# Editing a nanobody against a DUF4878 domain-containing protein

A loop arginine lends its positive charge to a site built from helices, strands and loops on the target, a DUF4878 domain-containing protein from an Actinomycetes bacterium. The binder is a 121-residue nanobody.

Target sequence: MRRLTAILATVTVALSGCGRSAEDEVASTMHGYLDAFVSGDGAKACSLMASATRRAFVARIRSTMGTSDCGIALDRIHNQAGPRVLAALRKVKVTDVKIQGDHATAVLATAARSTFTDLQKEHGHWRIAAAPGAQ

Starting binder: QVQLVETGGGSVQAGDSLTLSCAASERLSSLIALGWYRQVPGKEREPVAALIGNDSSPNYADSVEGRFTISRDNAKNTMYLRMSSLKPEDTAVYYCAAIRLEEFIYLKDYWGQGTQVTVSS

This is the structural model for those sequences.
Amino acid sequence: MRRLTAILATVTVALSGCGRSAEDEVASTMHGYLDAFVSGDGAKACSLMASATRRAFVARIRSTMGTSDCGIALDRIHNQAGPRVLAALRKVKVTDVKIQGDHATAVLATAARSTFTDLQKEHGHWRIAAAPGAQ
Amino acid sequence: QVQLVETGGGSVQAGDSLTLSCAASERLSSLIALGWYRQVPGKEREPVAALIGNDSSPNYADSVEGRFTISRDNAKNTMYLRMSSLKPEDTAVYYCAAIRLEEFIYLKDYWGQGTQVTVSS
């Protein structure tokens, strides 16, 4: 006859195994990227880019930003964006996350506009694949 | 949509000066970067000079530093490249370019159609 505590422990393990969904991890990565940029933490924003995306961004901005440092470049872009743009970025919603293997798409939306974005998983962590310099 | 139009190209002799203009269809202050590029046939387009936002500290390619000056007139929505002590190796098609910050931290490039600069010995 199994104890009632064993049944509760089984339910707890099952709930722990159903923690944050893969879709929630993708959305959290995208919000983390947007929030890092908005707060002027270019280094953190860069750490959330996929490796190839970060390299393409740096290659594009080297001549115009006077730096090969991804974080410094994003800090300079943040400083030029101004308070209206930064306020709008705080209102971005992440919806319609779709995952296929190590690739994901999502919709970034404001009241006025929406766009698709891409993420890819690198070494077990979601990363931004559709980055500023790659488009 | 940003439209960029270059003017002021032409043929000159080595040692001469020439000023290129780039008229923009929107306020220059709304663009995060402005620049000049050049292309010799059969080669990749290369950066020449750039301005970041309203910063007065331009960035130049090593080959043109001290000879070329990038500037802007926000009232006229026009960027300039003043080229002095021109050399035959400065012969190229010169393009103006702008980077606009779009929504969702997307950067978009805009290019002019280019203007020819020819420097004879």
């Amino acid at each position: 006859m199994r104890r009632l505590t064993a049944i509760l422990a089984t339910v707890t393990v099952a709930l722990s195994g159903c923690g944050r969904s893969a879709e929630d991890e993708v959305a959290s990565t995208m919000h983390g990227y947007l929030d890092a940029f908005v707060s002027g933490d270019g280094a953190k924003a860069c750490s959330l880019m996929a490796s190839a995306t970060r390299r393409a961004f740096v290659a594009r901005i080297r001549s115009t930003m006077g730096t090969s440092d991804c974080g410094i470049a994003l800090d300079r872009i943040h400083n030029q964006a101004g308070p209206r743009v930064l306020a709008a970025l705080r209102k971005v919603k992440v919806t319609d996350v779709k995952i296929q293997g190590d690739h994901a798409t999502a919709v970034l939306a404001t009241a006025a506009r929406s766009t698709f974005t891409d993420l890819q998983k690198e070494h077990g962590h979601w990363r931004i694949a559709a980055a500023p310099g790659a488009q | 949509q940003v439209q960029l139009v270059e003017t002021g190209g032409g043929s000159v002799q080595a040692g001469d000066s020439l000023t290129l203009s780039c008229a923009a269809s929107e306020r220059l202050s709304s663009l995060i970067a402005l620049g000049w590029y050049r292309q010799v046939p059969g080669k990749e387009r290369e950066p020449v000079a750039a301005l970041i936002g309203n910063d007065s500290s331009p960035n130049y390619a090593d080959s043109v530093e001290g000879r070329f000056t990038i500037s802007r007139d926000n009232a006229k929505n026009t960027m300039y490249l003043r080229m002095s002590s021109l050399k035959p190796e400065d012969t190229a098609v010169y393009y103006c370019a702008a980077i606009r910050l779009e929504e969702f931290i997307y950067l978009k490039d805009y290019w002019g159609q280019g203007t020819q600069v020819t420097v004879s010995s």

Every structure and effect described here rests on a computed assessment of the interface, not on measurement. Numbering is sequential along each chain and follows no antibody scheme. All edits are to the binder, in its binding loops CDR1, CDR2 and CDR3.

## Trial 1: I52L

I52, in CDR2, rests on the target's helical residues T64 and M65. I52L is evaluated for its effect on binding, and the prediction is favorable, so it becomes the running best.

Leucine touches target M65 and R76, while binder N54 gains a hydrogen bond to target Q80. Moving the side chain's branch point may let the loop settle more comfortably.

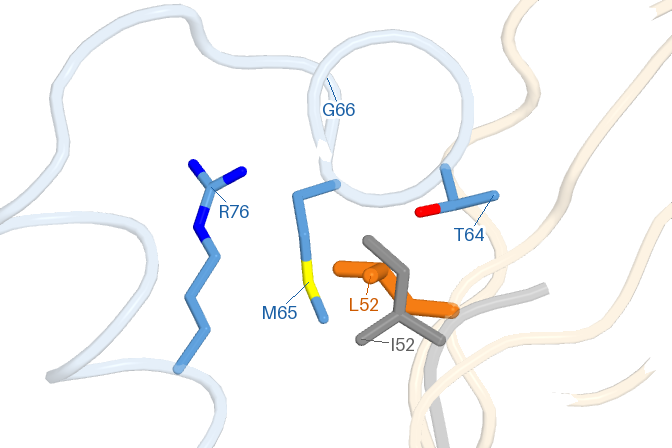
I52L beside target T64, M65, G66 and R76, with the old side chain gray, the new one orange and target residues blue. Here and below, any dashes link polar atoms that lie close in one sampled model; the text counts only contacts that most of the models share.

## Trial 2: I105G

In CDR3, I105 lies against target Y33, L34, F37 and L89. The prediction marks I105G as probably a better binder, and the edit is kept.

Glycine only grazes target L89 and P132, but binder L101 picks up target F37 and V85. A smaller, more flexible residue may help its neighbors fit, outweighing the hydrophobic contact it gives up.

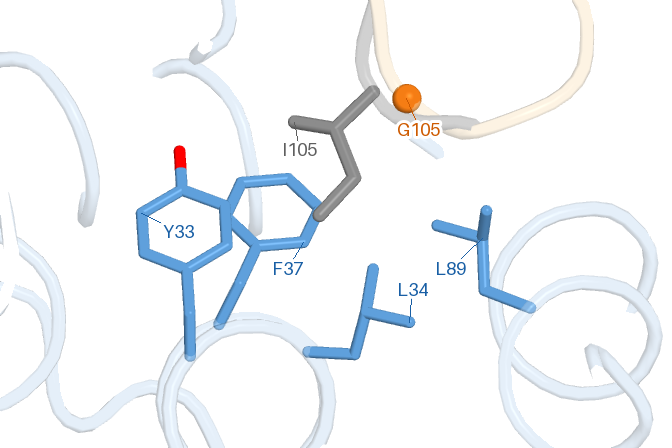
I105G with target Y33, L34, F37 and L89.

## Trial 3: I32F and Y106F

I32, in CDR1, contacts target I77 and Q80, and Y106, in CDR3, contacts target Q135. Computationally, the double variant binds far less favorably than the running best, and it is dropped.

F32 keeps the same partners, while F106 lies against target L108, A131 and P132. Either the extra bulk at 32 or the missing hydroxyl at 106 could be responsible.

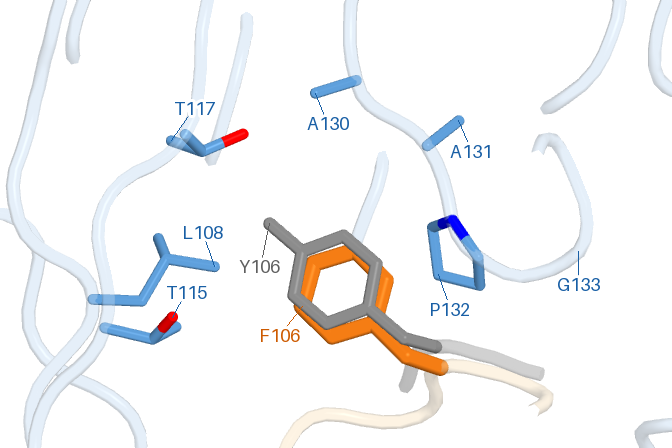
Y106F with target L108, T117, A130, A131 and P132.

## Trial 4: E103Y and L107V

In CDR3, E103 forms a salt bridge with target R113. L107 has a backbone hydrogen bond to target R60 and leans on target I77, P132 and G133. Introducing both edits sharply lowers predicted affinity, so neither is kept.

Y103 hydrogen-bonds to target T110 but cannot form the salt bridge, and V107 retains only target I77. The lost charge and the shorter reach are both plausible costs.

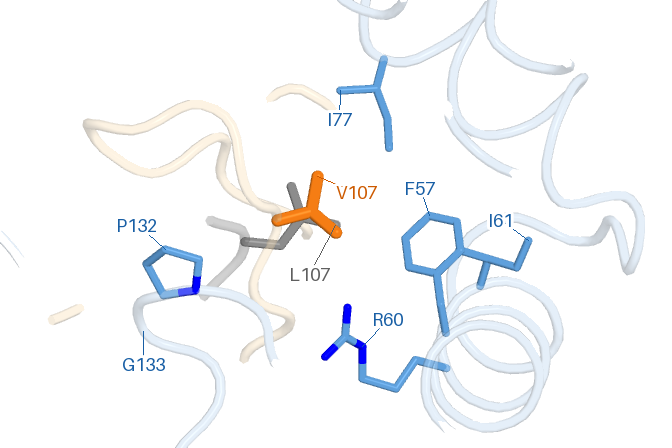
L107V with target R60, I77, P132 and G133.

## Trial 5: N59L

N59, in CDR2, merely brushes the target from S63 to G66. Once N59L is made, the modelled interaction is about as strong as before, and the running best keeps its asparagine.

Leucine settles against target G66, which has no side chain and probably offers little hydrophobic surface to bury.

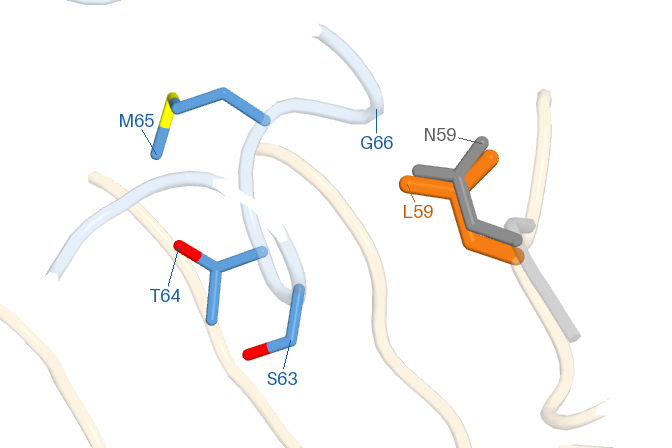
N59L with target S63, T64, M65 and G66.

## Trial 6: L107W

Binder L107, which touches target R60, I77, P132 and G133, now changes alone. L107W is assessed for binding, and the computed call is strongly unfavorable. Leucine stays.

Tryptophan keeps the packing partners and adds target F57, but the backbone hydrogen bond to R60 disappears, as does binder A50's contact with target T64. The large ring may displace the backbone as it fits in.

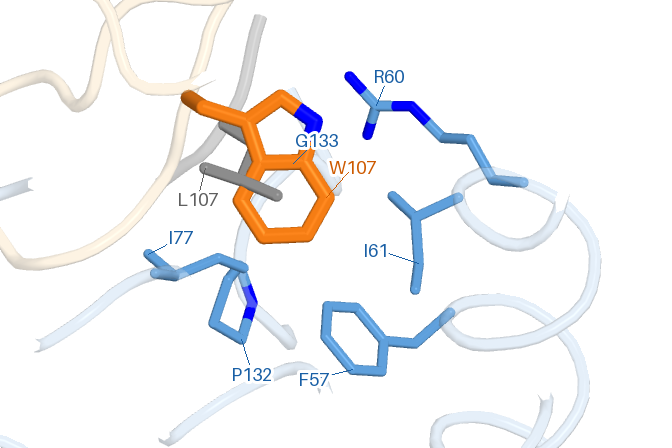
L107W with target F57, R60, I77, P132 and G133.

## Trial 7: L101F and E103D

L101, in CDR3, touches target F37 and V85, while E103 pairs with target R113. In the computation, the binder carrying both edits binds more favorably than the running best and replaces it.

F101 adds target I77, Q80 and A81, and the shorter D103 preserves the salt bridge. The ring's broader coverage is an appealing explanation, though this trial cannot divide the credit.

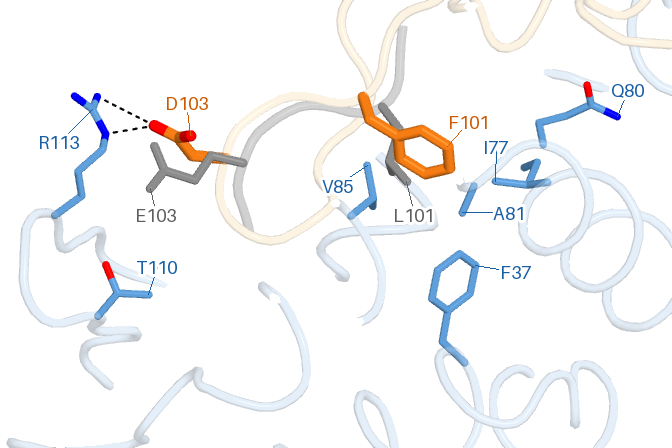
L101F and E103D with target F37, I77, Q80, A81, V85 and R113.

## Trial 8: Y106F

Binder Y106 now hydrogen-bonds to target T117 and the backbone of target A130, and rests on target A131, P132 and Q135. Introducing Y106F lowers predicted affinity, so tyrosine is retained.

Phenylalanine touches target L108 and A131 and makes neither hydrogen bond. Since only the hydroxyl is removed, that group probably anchors the ring. Its loss may also explain part of trial 3.

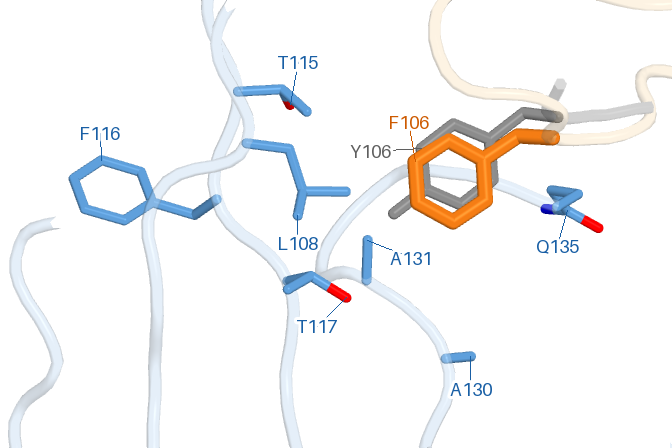
Y106F with target L108, T117, A130, A131 and Q135.

## Trial 9: F104D

F104, in CDR3, nestles among target V92, L108, A109, T110, R113, S114 and T115. Once F104D is made, the predicted interaction is severely undermined, and the edit is discarded.

Aspartate gains a salt bridge to target R113 and a hydrogen bond to target T115, but most of the packing vanishes. These polar bonds apparently cannot repay the loss of the ring and the cost of drawing a charge out of water.

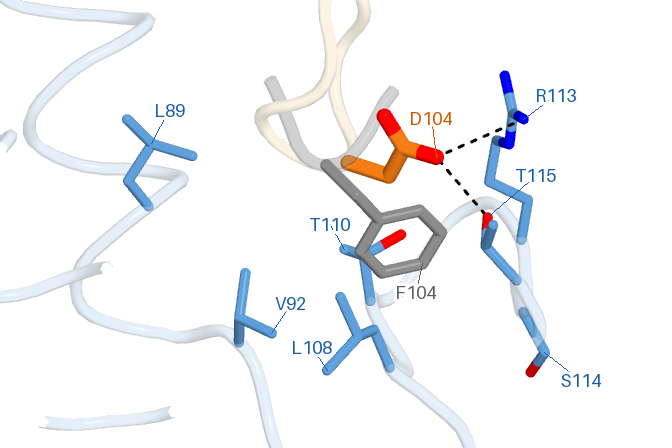
F104D with target V92, L108, T110, R113, S114 and T115.

## Trial 10: L31K and L107E

L31, in CDR1, scarcely reaches target Q80. L107 sits on target I77 and G133 and has its backbone bond to target R60. The pair is predicted to give a much worse binder and is set aside.

The variant cannot be placed reliably on the target, so there are no new contacts to read. A charge at the hydrophobic 107 position is a reasonable suspect, but L31K may contribute.

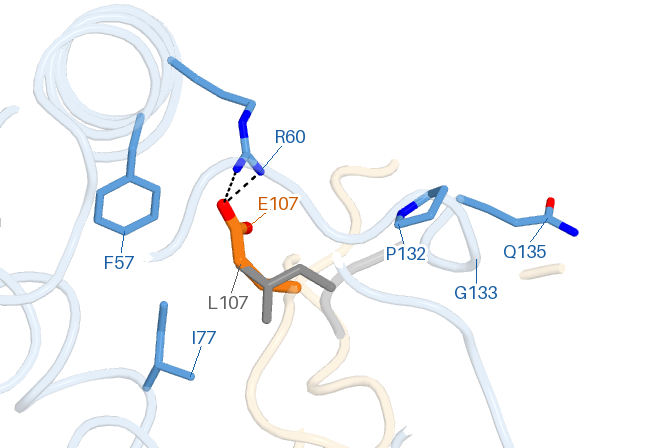
L107E with target F57, R60, I77 and G133.

## Trial 11: I32L and L52F

Binder I32 meets target I77 and Q80, while binder L52 now rests only on target M65. The edits are evaluated together, and the predicted effect on binding is favorable. Both carry forward.

L32 keeps the same partners, and F52 spreads across target T64, M65, R76, I77 and Q80. Filling this space between helices may outweigh the loss of binder N54's hydrogen bonds to target Q80, although neither edit is tested alone.

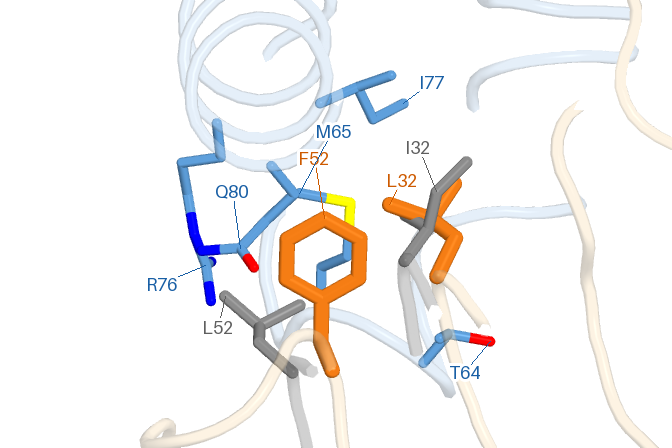
L52F and I32L with target T64, M65, R76, I77 and Q80.

## Trial 12: D103E and K108T

In CDR3, D103 pairs with target R113, and binder K108 makes only glancing contact with target R60. Computationally, this variant binds much less favorably than the running best, which stands.

E103 keeps the salt bridge, and T108 still only skims R60, so the edited residues' contacts do not explain the drop. Elsewhere, binder G105 loses a backbone hydrogen bond with target G133 and binder Y106 leaves target L108, hinting at a shifted loop.

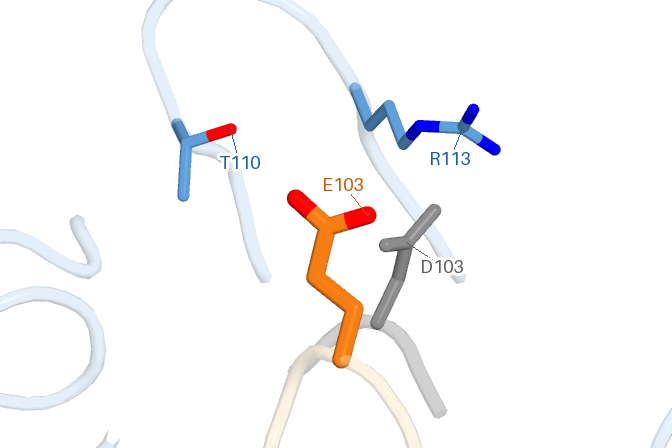
D103E with target T110 and R113.

## Trial 13: A33H and F52E

Binder A33, in CDR1, lightly touches target T64, and F52 covers the helical patch around target M65 and I77. Introducing the two edits greatly lowers expected affinity, and both are rejected.

No dependable pose emerges. Glutamate probably suits this largely hydrophobic patch poorly, and histidine may crowd a spot where alanine fits, but their effects cannot be separated.

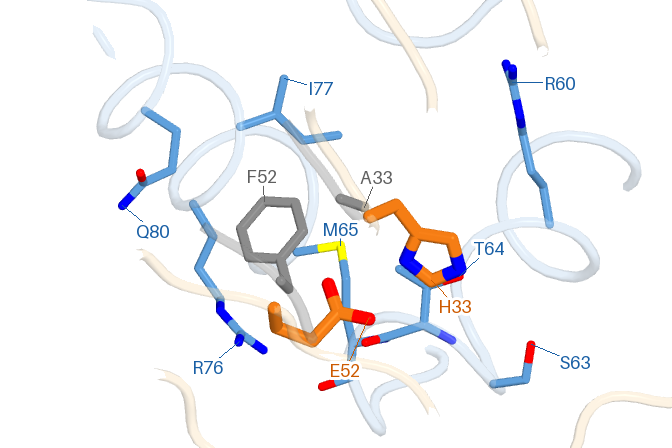
F52E and A33H, laid onto the earlier design's pose, with target T64, M65, R76, I77 and Q80.

## Trial 14: G105T and Y106F

Binder G105 bonds backbone to backbone with target G133. Y106 hydrogen-bonds to target T117 and A130 amid extensive packing. Once both edits are made, the modelled interaction is greatly weakened, and the running best is unchanged.

T105 just grazes target P132, F106 has no stable contact, and binder L107 loses its backbone bond with target Q135. A branched residue in place of glycine may distort the loop and compound the missing hydroxyl.

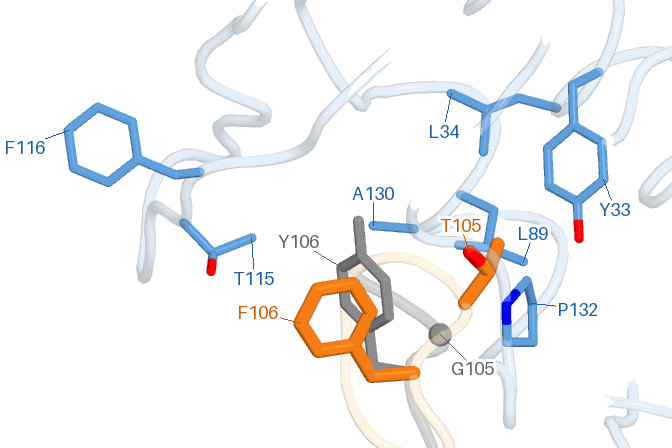
Y106F and G105T with target Y33, L34, L89, T115, A130 and P132.

## Trial 15: F101L and Y106W

Binder F101 lies on target I77, A81 and V85, while Y106 bridges target T117 and A130. The prediction labels this pair as probably a worse binder, so neither edit is adopted.

L101 no longer reaches target V85. W106 packs widely, including on target L108, T115 and P132, but lacks tyrosine's hydrogen bonds. Either loss could matter, in line with trials 7 and 8.

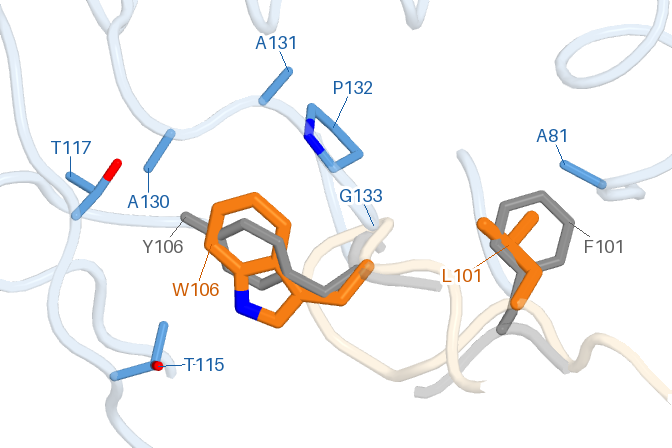
Y106W and F101L with target A81, T115, T117, A130 and P132.

## The resulting design: I32L, I52F, L101F, E103D and I105G

The overall best is the design from trial 11. It is predicted to bind far better than the start, and its interface is modelled with confidence.

Final binder: QVQLVETGGGSVQAGDSLTLSCAASERLSSLLALGWYRQVPGKEREPVAALFGNDSSPNYADSVEGRFTISRDNAKNTMYLRMSSLKPEDTAVYYCAAIRFEDFGYLKDYWGQGTQVTVSS

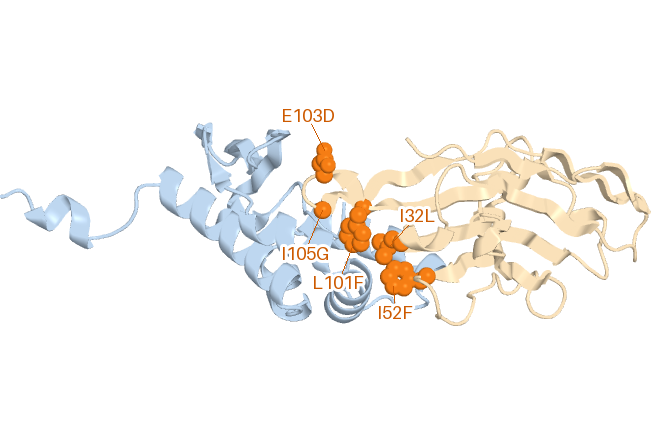
The whole final complex, with the target pale blue, the binder pale orange and side chains that differ from the start as orange spheres.

## What this target wants from a binder

On the target's helices, the predictions favor broad hydrophobic cover: binder F52 and F101, with L32 alongside, surround target I77. Each arrived in a paired edit, so their individual shares are uncertain. Binder position 59 appears indifferent between asparagine and leucine.

Along the target's strands and loops, they favor an aromatic ring at binder 104, glycine at 105, tyrosine with its hydroxyl at 106 and a medium-sized leucine at 107. Acidic binder residues D103 and D109 pair with target R113 and R60, though D109 is never varied.

The predictions disfavor putting an acid in place of hydrophobic packing, clearly at binder 104 and possibly at 52 and 107. They also disfavor tryptophan at 107 and removing the hydroxyl at 106. Extra side-chain contact seems worth having only when CDR3 keeps its fit and its hydrogen bonds.